The target is the phosphinothricin acetyltransferase YwnH from Pseudomonadota.

Target sequence: MQFTVLPIQEKHIDSFWNAVDSVARERKFLAFLEGPPIASTRSFVLDHIKNNWPQVVALHEEQVIGWCDISPLDRPVFAHVGSLGIGVLAPFRGQGVGEALLSMALQMAREKGLTRIELTVREHNTPAISLYKKYGFVKEGIHKNAVRIDNTYENHIFMALLFE

Starting nanobody, numbered sequentially along the chain: QVQLAESGGGLVQPGGSLRLSCSASGGFDDLKILGWYRQAPGKQRELVASIFEVTVTITNYADSVKGRFTISRDNVEKRVYLEMNNLKPEDTAVYYCNAFDKGKDYWGQGTQVTVSS

Predicted structure:
């Protein structure tokens, strides 16, 4: 299966939103259960492009099939920290797409001067946890009952990678 | 385990050229991210150039070397190169080959480049 990994461009915004919405509606992986408003997604992408924050997409036949973004935290004391989000469309999982996305996003973060990349992940998302561990992320804690869907609780695992 | 070895450093006059080479053993074909860094006396190590390659090649350069230096990768010879043109005294440093793989840095031992009149 052929795919291309590259920094997101403005022309990818609609396809990126569709990918996020699709993964969110699986109710298994992301913190939201549907894509956010398209205007919010457009602002998010344009801000990342403008400020050179890592935002990477995987393309198959000109459509976004996966993404990885690293976003700033809200205070000056966290200027060295990035918060990571990643997703891959179901038909394209298990084929190296997530690894390629993560590799590029992490390198962009290093080149930007970030020294800590952190994330949360649903504790039952074993494929993502395995990928993060393979890339040197270390578990730092558990946010118990962080997610409630259909009156069922699920924990988040908090993980981080510290660059040398 | 990735092992890197640099060569091609030396003494050159301002305006001169050098080509650095780095060989990588222990899985070169699996490395997606390779680069060159440098460290001058009393300064921190800094990025010179990086090359990211999966299906397409993406390069990045420090502002101080744009237009003068070129990073390239040869997958047949399993090497990464830094072609340095129009060298300046400010380019004097130890140059290190780098691989960034699965969240971990691998470094060569470095090669000295000295630009002196």
């Amino acid at each position: 299966m052929q795919f291309t990994v590259l920094p997101i461009q403005e022309k990818h915004i609609d396809s990126f939103w569709n990918a996020v919405d699709s993964v969110a509606r699986e109710r298994k992986f992301l913190a939201f259960l549907e894509g956010p408003p398209i205007a919010s997604t457009r602002s998010f992408v344009l801000d990342h492009i403008k400020n050179n924050w890592p935002q990477v997409v995987a393309l198959h036949e000109e459509q976004v099939i996966g993404w990885c973004d690293i976003s700033p935290l809200d205070r000056p004391v966290f200027a060295h920290v990035g918060s990571l989000g990643i997703g891959v469309l179901a038909p394209f999982r298990g084929q190296g797409v997530g690894e390629a996305l993560l590799s590029m996003a992490l390198q962009m973060a290093r080149e930007k001067g970030l020294t800590r990349i952190e994330l949360t992940v649903r504790e039952h998302n074993t494929p993502a946890i395995s990928l993060y561990k393979k890339y040197g992320f270390v578990k730092e804690g558990i946010h118990k009952n962080a997610v409630r869907i259909d009156n069922t609780y699920e924990n988040h695992i908090f993980m981080a990678l510290l660059f040398e | 385990q990735v092992q890197l070895a640099e060569s091609g450093g030396g003494l050159v006059q301002p305006g001169g050229s050098l080509r650095l080479s780095c060989s990588a053993s222990g899985g070169f074909d699996d490395l997606k991210i390779l680069g060159w860094y440098r460290q001058a006396p009393g300064k921190q190590r800094e990025l010179v150039a990086s090359i990211f390659e999966v299906t397409v090649t993406i390069t990045n350069y420090a502002d101080s070397v744009k237009g003068r230096f070129t990073i390239s990768r040869d997958n047949v010879e399993k090497r990464v190169y830094l072609e340095m043109n129009n060298l300046k005294p400010e380019d004097t440093a130890v140059y290190y080959c780098n691989a960034f793989d699965k969240g971990k840095d691998y470094w060569g031992q470095g090669t000295q480049v000295t630009v002196s009149s």

All structures and binding outcomes here are computational predictions, and none has been measured.

## Step 1: Gly103Phe

The first change, Gly103Phe, puts an aromatic ring in the binder's CDR3, where glycine only grazes the target's Tyr135 and Leu161. The variant scores far below the starting design, which remains the baseline. The model cannot place it on the target with confidence. There may be no room for a ring here, or the loop may need glycine's flexible backbone.

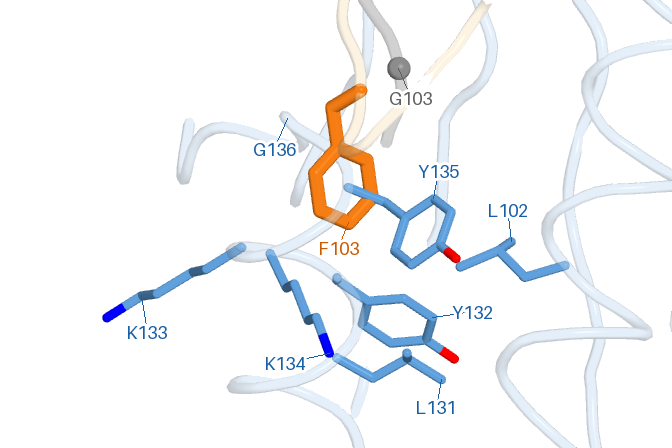
Gly103Phe laid onto the starting pose, with the old residue gray, the new one orange and target residues, including Lys134, Tyr135 and Gly136, blue. In every panel, a dashed line is a polar contact in that particular model; the text follows the consensus of the predictions, so the two can differ.

## Step 2: Phe100Asn

Phe100Asn replaces a CDR3 ring that rests against the target's Leu106, Gln107, Arg110 and Phe163. The change is predicted to be very harmful and is dropped. No reliable binding arrangement emerges. A small polar amide is probably a poor partner for the nonpolar surface that leucine, phenylalanine and the stem of arginine present.

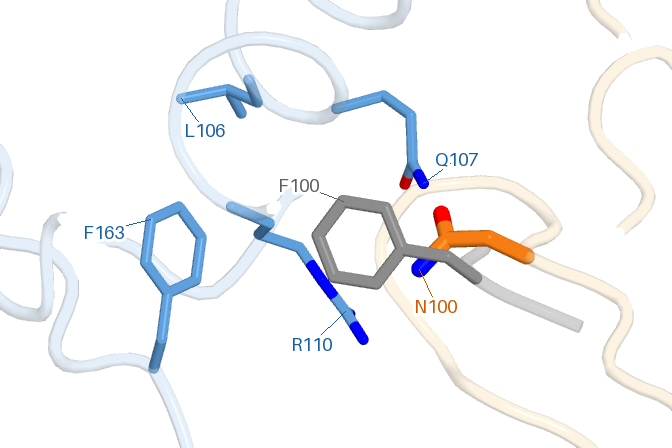
Phe100Asn beside the target's Leu106, Gln107, Arg110 and Phe163.

## Step 3: Asp105Tyr

The binder's Asp105, also in CDR3, forms a salt bridge with the target's Arg110. With Asp105Tyr, the design badly underperforms the baseline in silico, and its position on the target becomes uncertain. Tyrosine removes the negative charge and adds considerable bulk, either of which could disturb the pairing with arginine.

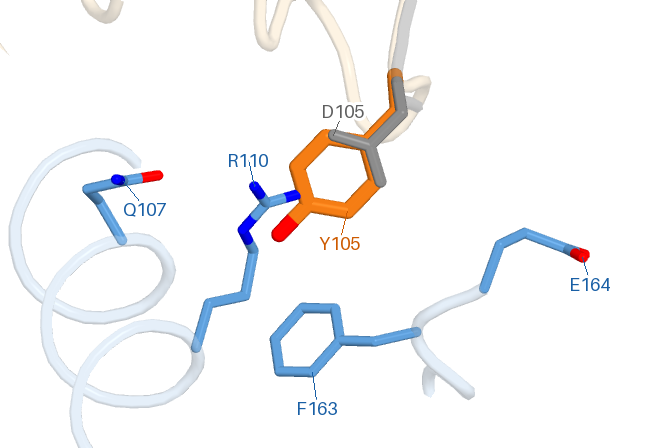
Asp105Tyr laid onto the starting pose, near the target's Gln107, Arg110, Phe163 and Glu164.

## Step 4: Ile33Val and Gly103Phe

Ile33Val shortens a CDR1 side chain lying against the target's Ser103 and Gln107, while Gly103Phe again replaces the glycine near the target's Tyr135 and Leu161. The pair is predicted to bind much worse, with no trustworthy complex to inspect. Gly103Phe was damaging enough alone, so this says little about valine at position 33.

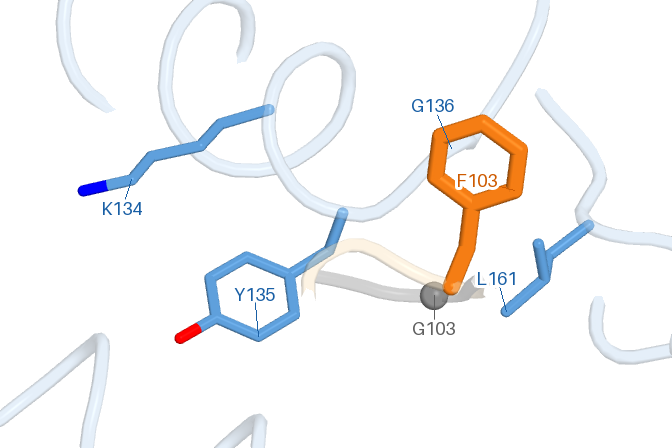
Gly103Phe near the target's Lys134, Tyr135, Gly136 and Leu161.

## Step 5: Ile58Val

In CDR2, Ile58Val trims one carbon from a residue touching the target's Leu6 and Met104. This design scores above the baseline and takes its place. Val58 keeps the contact with Met104 and meets the target's Pro7 instead of Leu6, while the binder's Lys32 reaches the target's Ala100. The smaller hydrophobic group may let the surfaces settle together more comfortably.

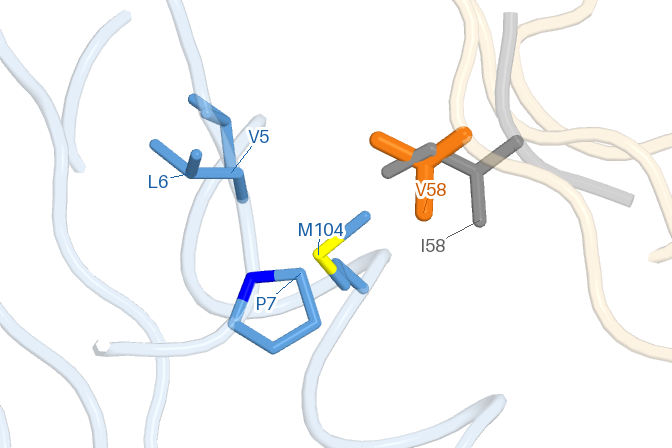
Ile58Val with the target's Val5, Leu6, Pro7 and Met104.

## Step 6: Glu53Asn

Glu53Asn shortens and neutralizes a CDR2 residue that has no consistent contact with the target. Predicted binding is far worse, and glutamate stays. The model no longer finds a convincing fit, which the contacts do not explain. An indirect effect on loop shape or overall charge is possible.

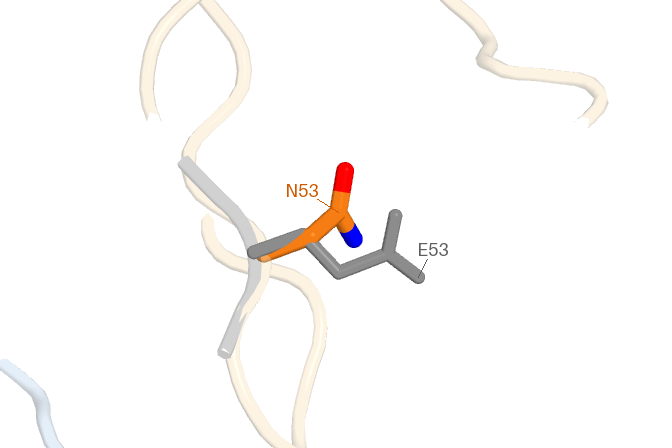
Glu53Asn, with no target residue near enough to show.

## Step 7: Val56Asp and Gly103Glu

Val56Asp places an acid where CDR2 touches the target's Thr4, and Gly103Glu adds another where CDR3 brushes the target's Tyr135. Together they score far below the baseline and are discarded. The binding geometry is uncertain. Burying a charge without a partner could be costly at either site, but the two effects cannot be separated.

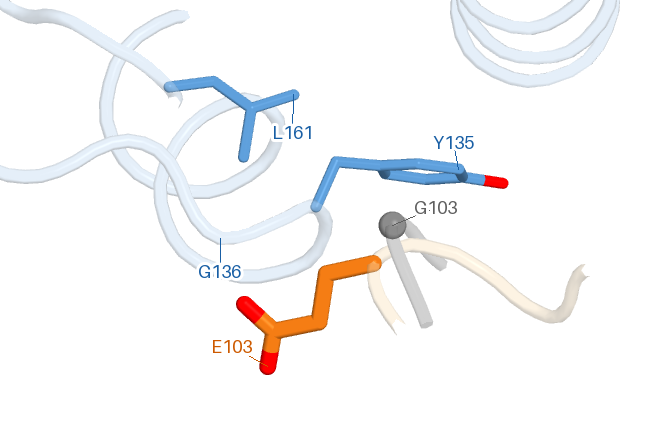
Gly103Glu near the target's Tyr135, Gly136 and Leu161.

## Step 8: Phe52Ile

Phe52Ile exchanges a CDR2 ring, in contact with the target's Val5, Ser103 and Met104, for a branched aliphatic group. The variant strongly outperforms the baseline in silico and is carried forward.

Ile52 sits against Met104 and Gln107 on the target helix. Nearby, the binder's Thr55 now leans on the target's Phe3 and Thr4, and its hydrogen bond moves from the backbone of Phe3 to that of Val5. The binder's Lys32 leaves the target's Ala100. A more compact hydrophobic residue plausibly helps CDR2 fit both the helix and the target's N-terminal segment.

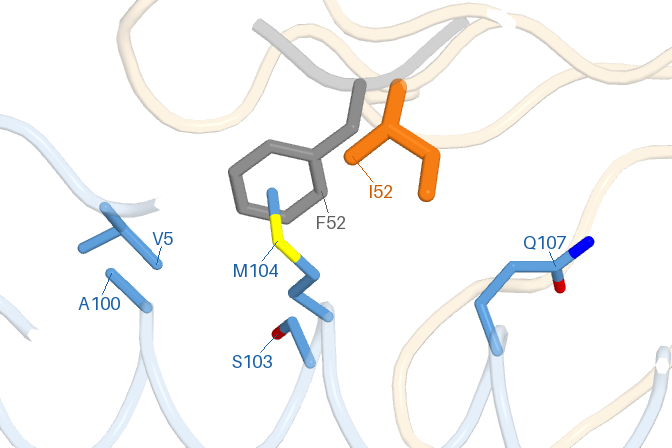
Phe52Ile among the target's Val5, Ala100, Ser103, Met104 and Gln107.

## Step 9: Phe100Leu

Phe100Leu puts a smaller nonpolar side chain where the CDR3 ring meets the target's Leu106, Gln107, Arg110 and Phe163. The change is predicted to be harmless but no improvement, so the baseline stands.

Leu100 retains only Arg110 and Phe163, and the binder shifts. Its Tyr37 takes over from its Ser50 in hydrogen bonding to the target's Glu111, Ser50 turns to the target's Gln107, and Thr55 loses the target's Thr4 and Val5. Gains and losses seem to cancel. The contrast with asparagine suggests that position 100 needs hydrophobic character more than a ring.

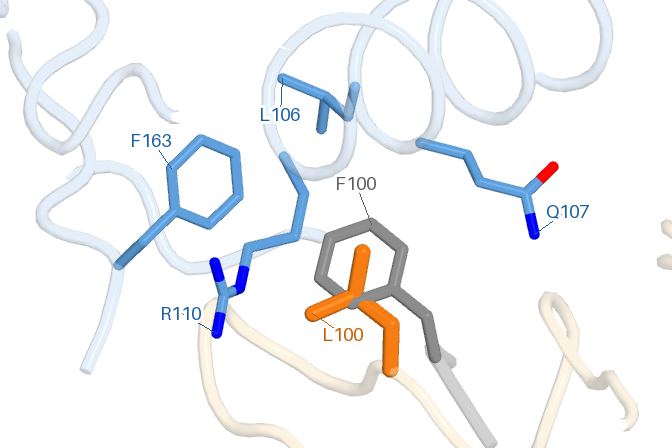
Phe100Leu beside the target's Leu106, Gln107, Arg110 and Phe163.

## Step 10: Val54Thr and Phe100Leu

Val54Thr introduces a hydroxyl where CDR2 touches the target's Val5, and Phe100Leu again replaces the ring beside the target's Leu106, Gln107, Arg110 and Phe163. This combination is predicted to bind better and becomes the baseline.

The binder shifts, bringing Thr54 against the target's Glu99 and Ala100. Leu100 and the binder's Tyr37 behave as in the previous step, while its Lys32 ends up near the like-charged target Lys134. Since Phe100Leu alone was neutral, threonine appears to supply the gain, at least alongside leucine, perhaps because it suits this partly polar stretch of helix.

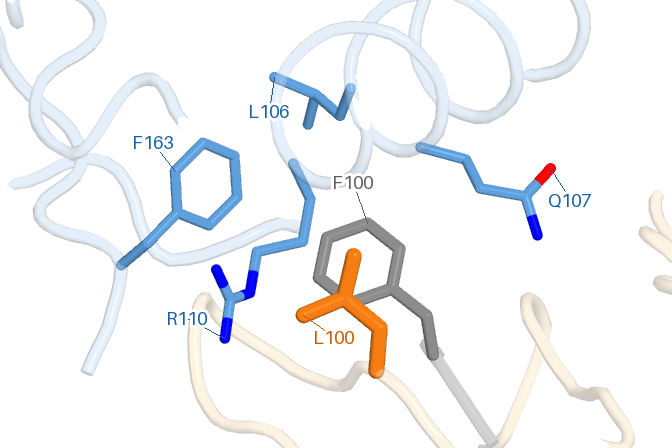
Phe100Leu in the paired variant, with the target's Leu106, Gln107, Arg110 and Phe163.

## Step 11: Asp105Tyr

Asp105Tyr is applied to the current baseline, where the aspartate still forms its salt bridge to the target's Arg110. The result scores far below that baseline. Tyr105 lies along Arg110 and hydrogen bonds to it, and also makes a backbone hydrogen bond with the target's Glu164. These contacts apparently cannot offset the added bulk or lost charge.

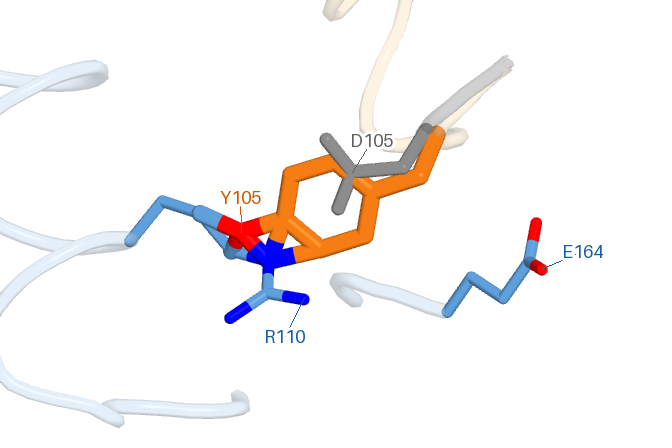
Asp105Tyr with the target's Arg110 and Glu164.

## Step 12: Lys32Asn and Ile52Gly

Lys32Asn removes the CDR1 charge near the target's Lys134, and Ile52Gly removes the side chain now covering the target's Ser103, Met104 and Gln107. The pair is predicted to be very harmful and is not kept.

Asn32 hydrogen bonds to the backbone of Lys134 and touches the target's Tyr135, but Gly52 hardly reaches the helix. The binder's Ile33, Thr55 and Lys102 also lose contacts. A gap at position 52 is a plausible cause, though neither change is isolated.

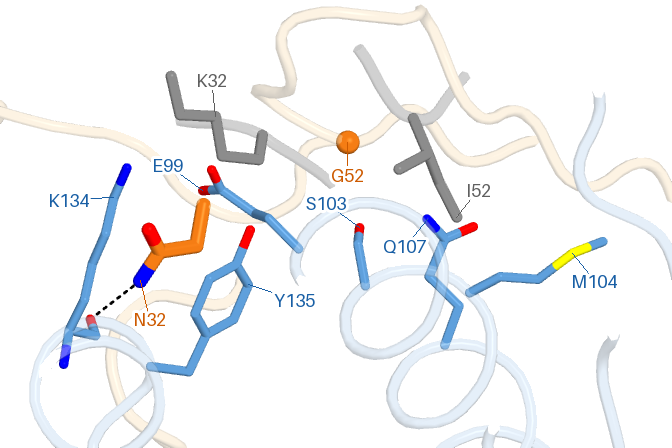
Lys32Asn and Ile52Gly with target residues including Ser103, Met104, Gln107, Lys134 and Tyr135.

## Step 13: Ile52Gly and Thr57Val

Ile52Gly, at the same helix contact, now comes with Thr57Val, at a CDR2 position with no lasting target partner. This variant underperforms the baseline by a wide margin in silico. Gly52 only skims the target's Ser103 and Gln107, Val57 gains no partner, and the binder's Tyr37 lets go of the target's Glu111. Lost packing at position 52 is again the suspect.

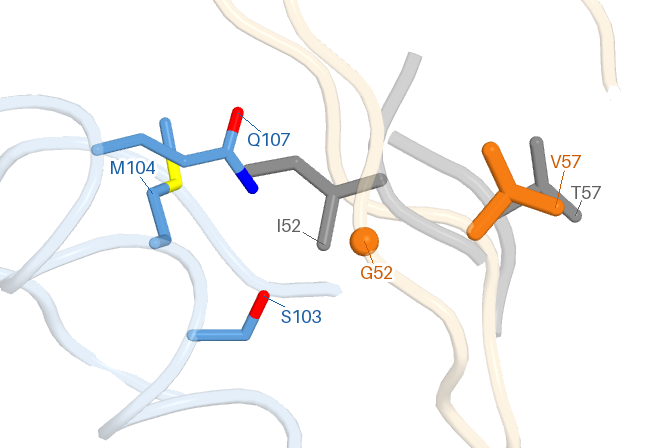
Ile52Gly and Thr57Val with the target's Ser103, Met104 and Gln107.

## Step 14: Thr57Val

Thr57Val alone swaps a hydroxyl for a methyl on that noncontacting CDR2 residue. It scores about level with the baseline and is not adopted. Val57 likewise makes no regular contact with the target. Its neutrality points to Ile52Gly as the source of the previous loss.

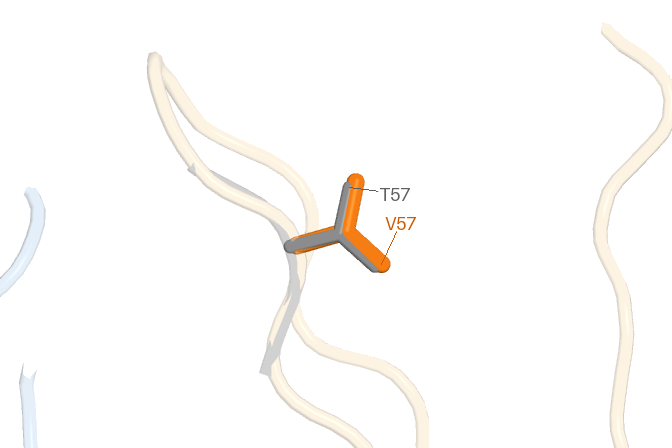
Thr57Val, with no target residue close enough to draw.

## Step 15: Ile33Arg and Val56Leu

Ile33Arg brings a long, charged side chain to the CDR1 contact with the target's Ser103 and Gln107, while Val56Leu enlarges a CDR2 residue now touching the target's Phe3. The design is predicted to bind far worse, and the model cannot settle on its placement. Arginine might crowd the helix or be repelled by the target's Arg110, but leucine could also contribute.

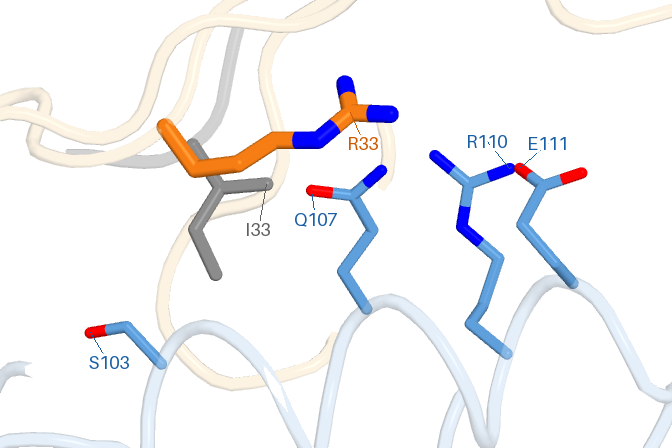
Ile33Arg near the target's Ser103, Gln107, Arg110 and Glu111.

## Step 16: Leu31Ile

Leu31Ile moves the branch point of a CDR1 side chain that lacks any persistent target contact. Predicted binding is essentially unchanged, and leucine is retained. Ile31 does not engage the target either, which probably explains why this conservative swap matters so little.

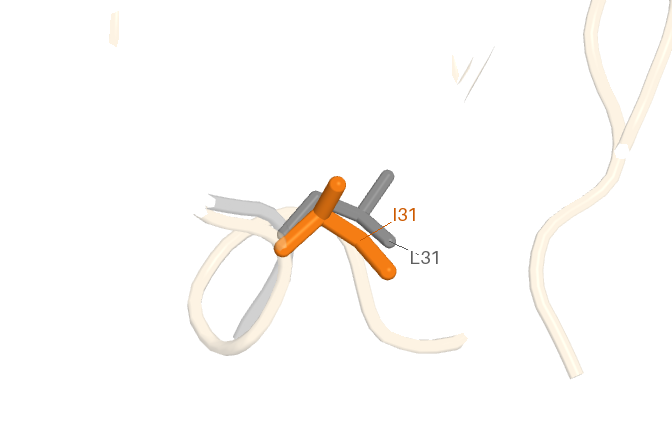
Leu31Ile, with no target residue within drawing range.

## Step 17: Thr55Val and Asp105Ser

Thr55Val makes a CDR2 residue beside the target's Phe3 nonpolar, and Asp105Ser replaces the salt bridge partner of the target's Arg110. Together the changes are predicted to be helpful, and both enter the baseline.

Val55 contacts the target's Phe3 and Gly96. Ser105 hydrogen bonds to Arg110, as the binder's Tyr37 and Asn98 now do too, while its Ser50 loses a bond to the target's Gln107. Valine may suit the aromatic neighbor, and a small serine may admit other partners to the arginine. Neither can be credited alone, but the salt bridge appears dispensable here.

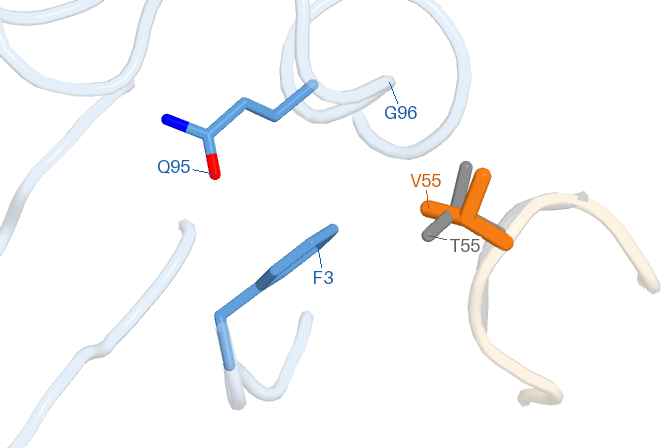
Thr55Val beside the target's Phe3, Gln95 and Gly96.

## Step 18: Ile33Tyr and Val58Leu

Ile33Tyr enlarges the CDR1 residue on the target's Ser103 and Gln107, and Val58Leu enlarges the CDR2 residue on the target's Met104. The pair scores below the baseline and is set aside.

Tyr33 hydrogen bonds to Gln107 but leaves Ser103, and Leu58 adds a contact with the target's Val5. Meanwhile, the binder's Ile52 and Thr54 lose the target's Gln107 and Ala100, respectively. Extra bulk at either site may lift these neighbors off the helix.

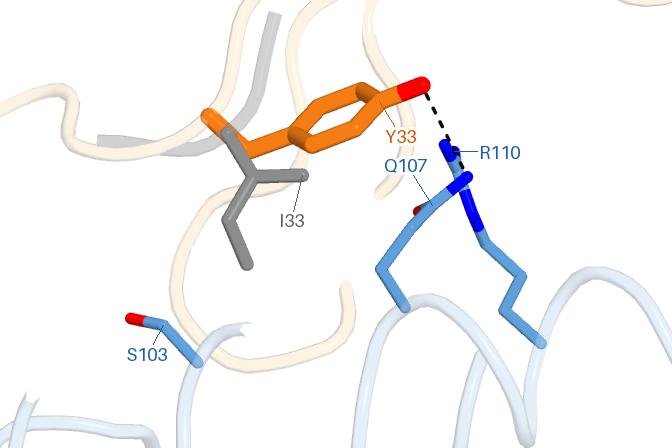
Ile33Tyr with the target's Ser103, Gln107 and Arg110.

## The resulting design

The best design comes from step 17 and is predicted to bind far better than the starting nanobody, with a confidently modelled interface. It carries Phe52Ile, Val54Thr, Thr55Val, Ile58Val, Phe100Leu and Asp105Ser.

Final sequence: QVQLAESGGGLVQPGGSLRLSCSASGGFDDLKILGWYRQAPGKQRELVASIIETVVTVTNYADSVKGRFTISRDNVEKRVYLEMNNLKPEDTAVYYCNALDKGKSYWGQGTQVTVSS

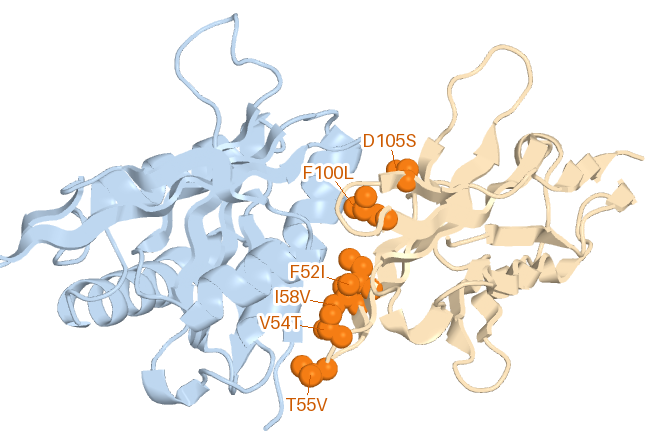
The whole final complex, with the target pale blue, the binder pale orange and side chains that differ from the start as orange spheres.

The predictions favor compact, mostly hydrophobic side chains along the target helix from Glu99 to Glu111. The binder's Ile33, Ile52 and Val58 cover the target's Ser103, Met104 and Gln107, with the more polar binder Thr54 near the helix's start. The binder's Val55 and Val56 meet the target's Phe3.

Around the target's Arg110, the predictions favor leucine or phenylalanine at binder position 100 and a small polar partner, serine or aspartate, at 105. The binder's Tyr37 and Asn98 add hydrogen bonds there, and its framework residues Tyr37 and Leu47 cover the target's Glu111. They also favor keeping the binder's Gly103, whose backbone bonds to that of the target's Glu164, and the binder's Glu53, whose role is unexplained.

The binder changes they disfavor are glycine at 52, asparagine at 53 or 100, and aromatic rings at 103 or 105. Larger residues at 33, 56 and 58 and acids at 56 and 103 also warrant caution, although most of that evidence comes from paired changes.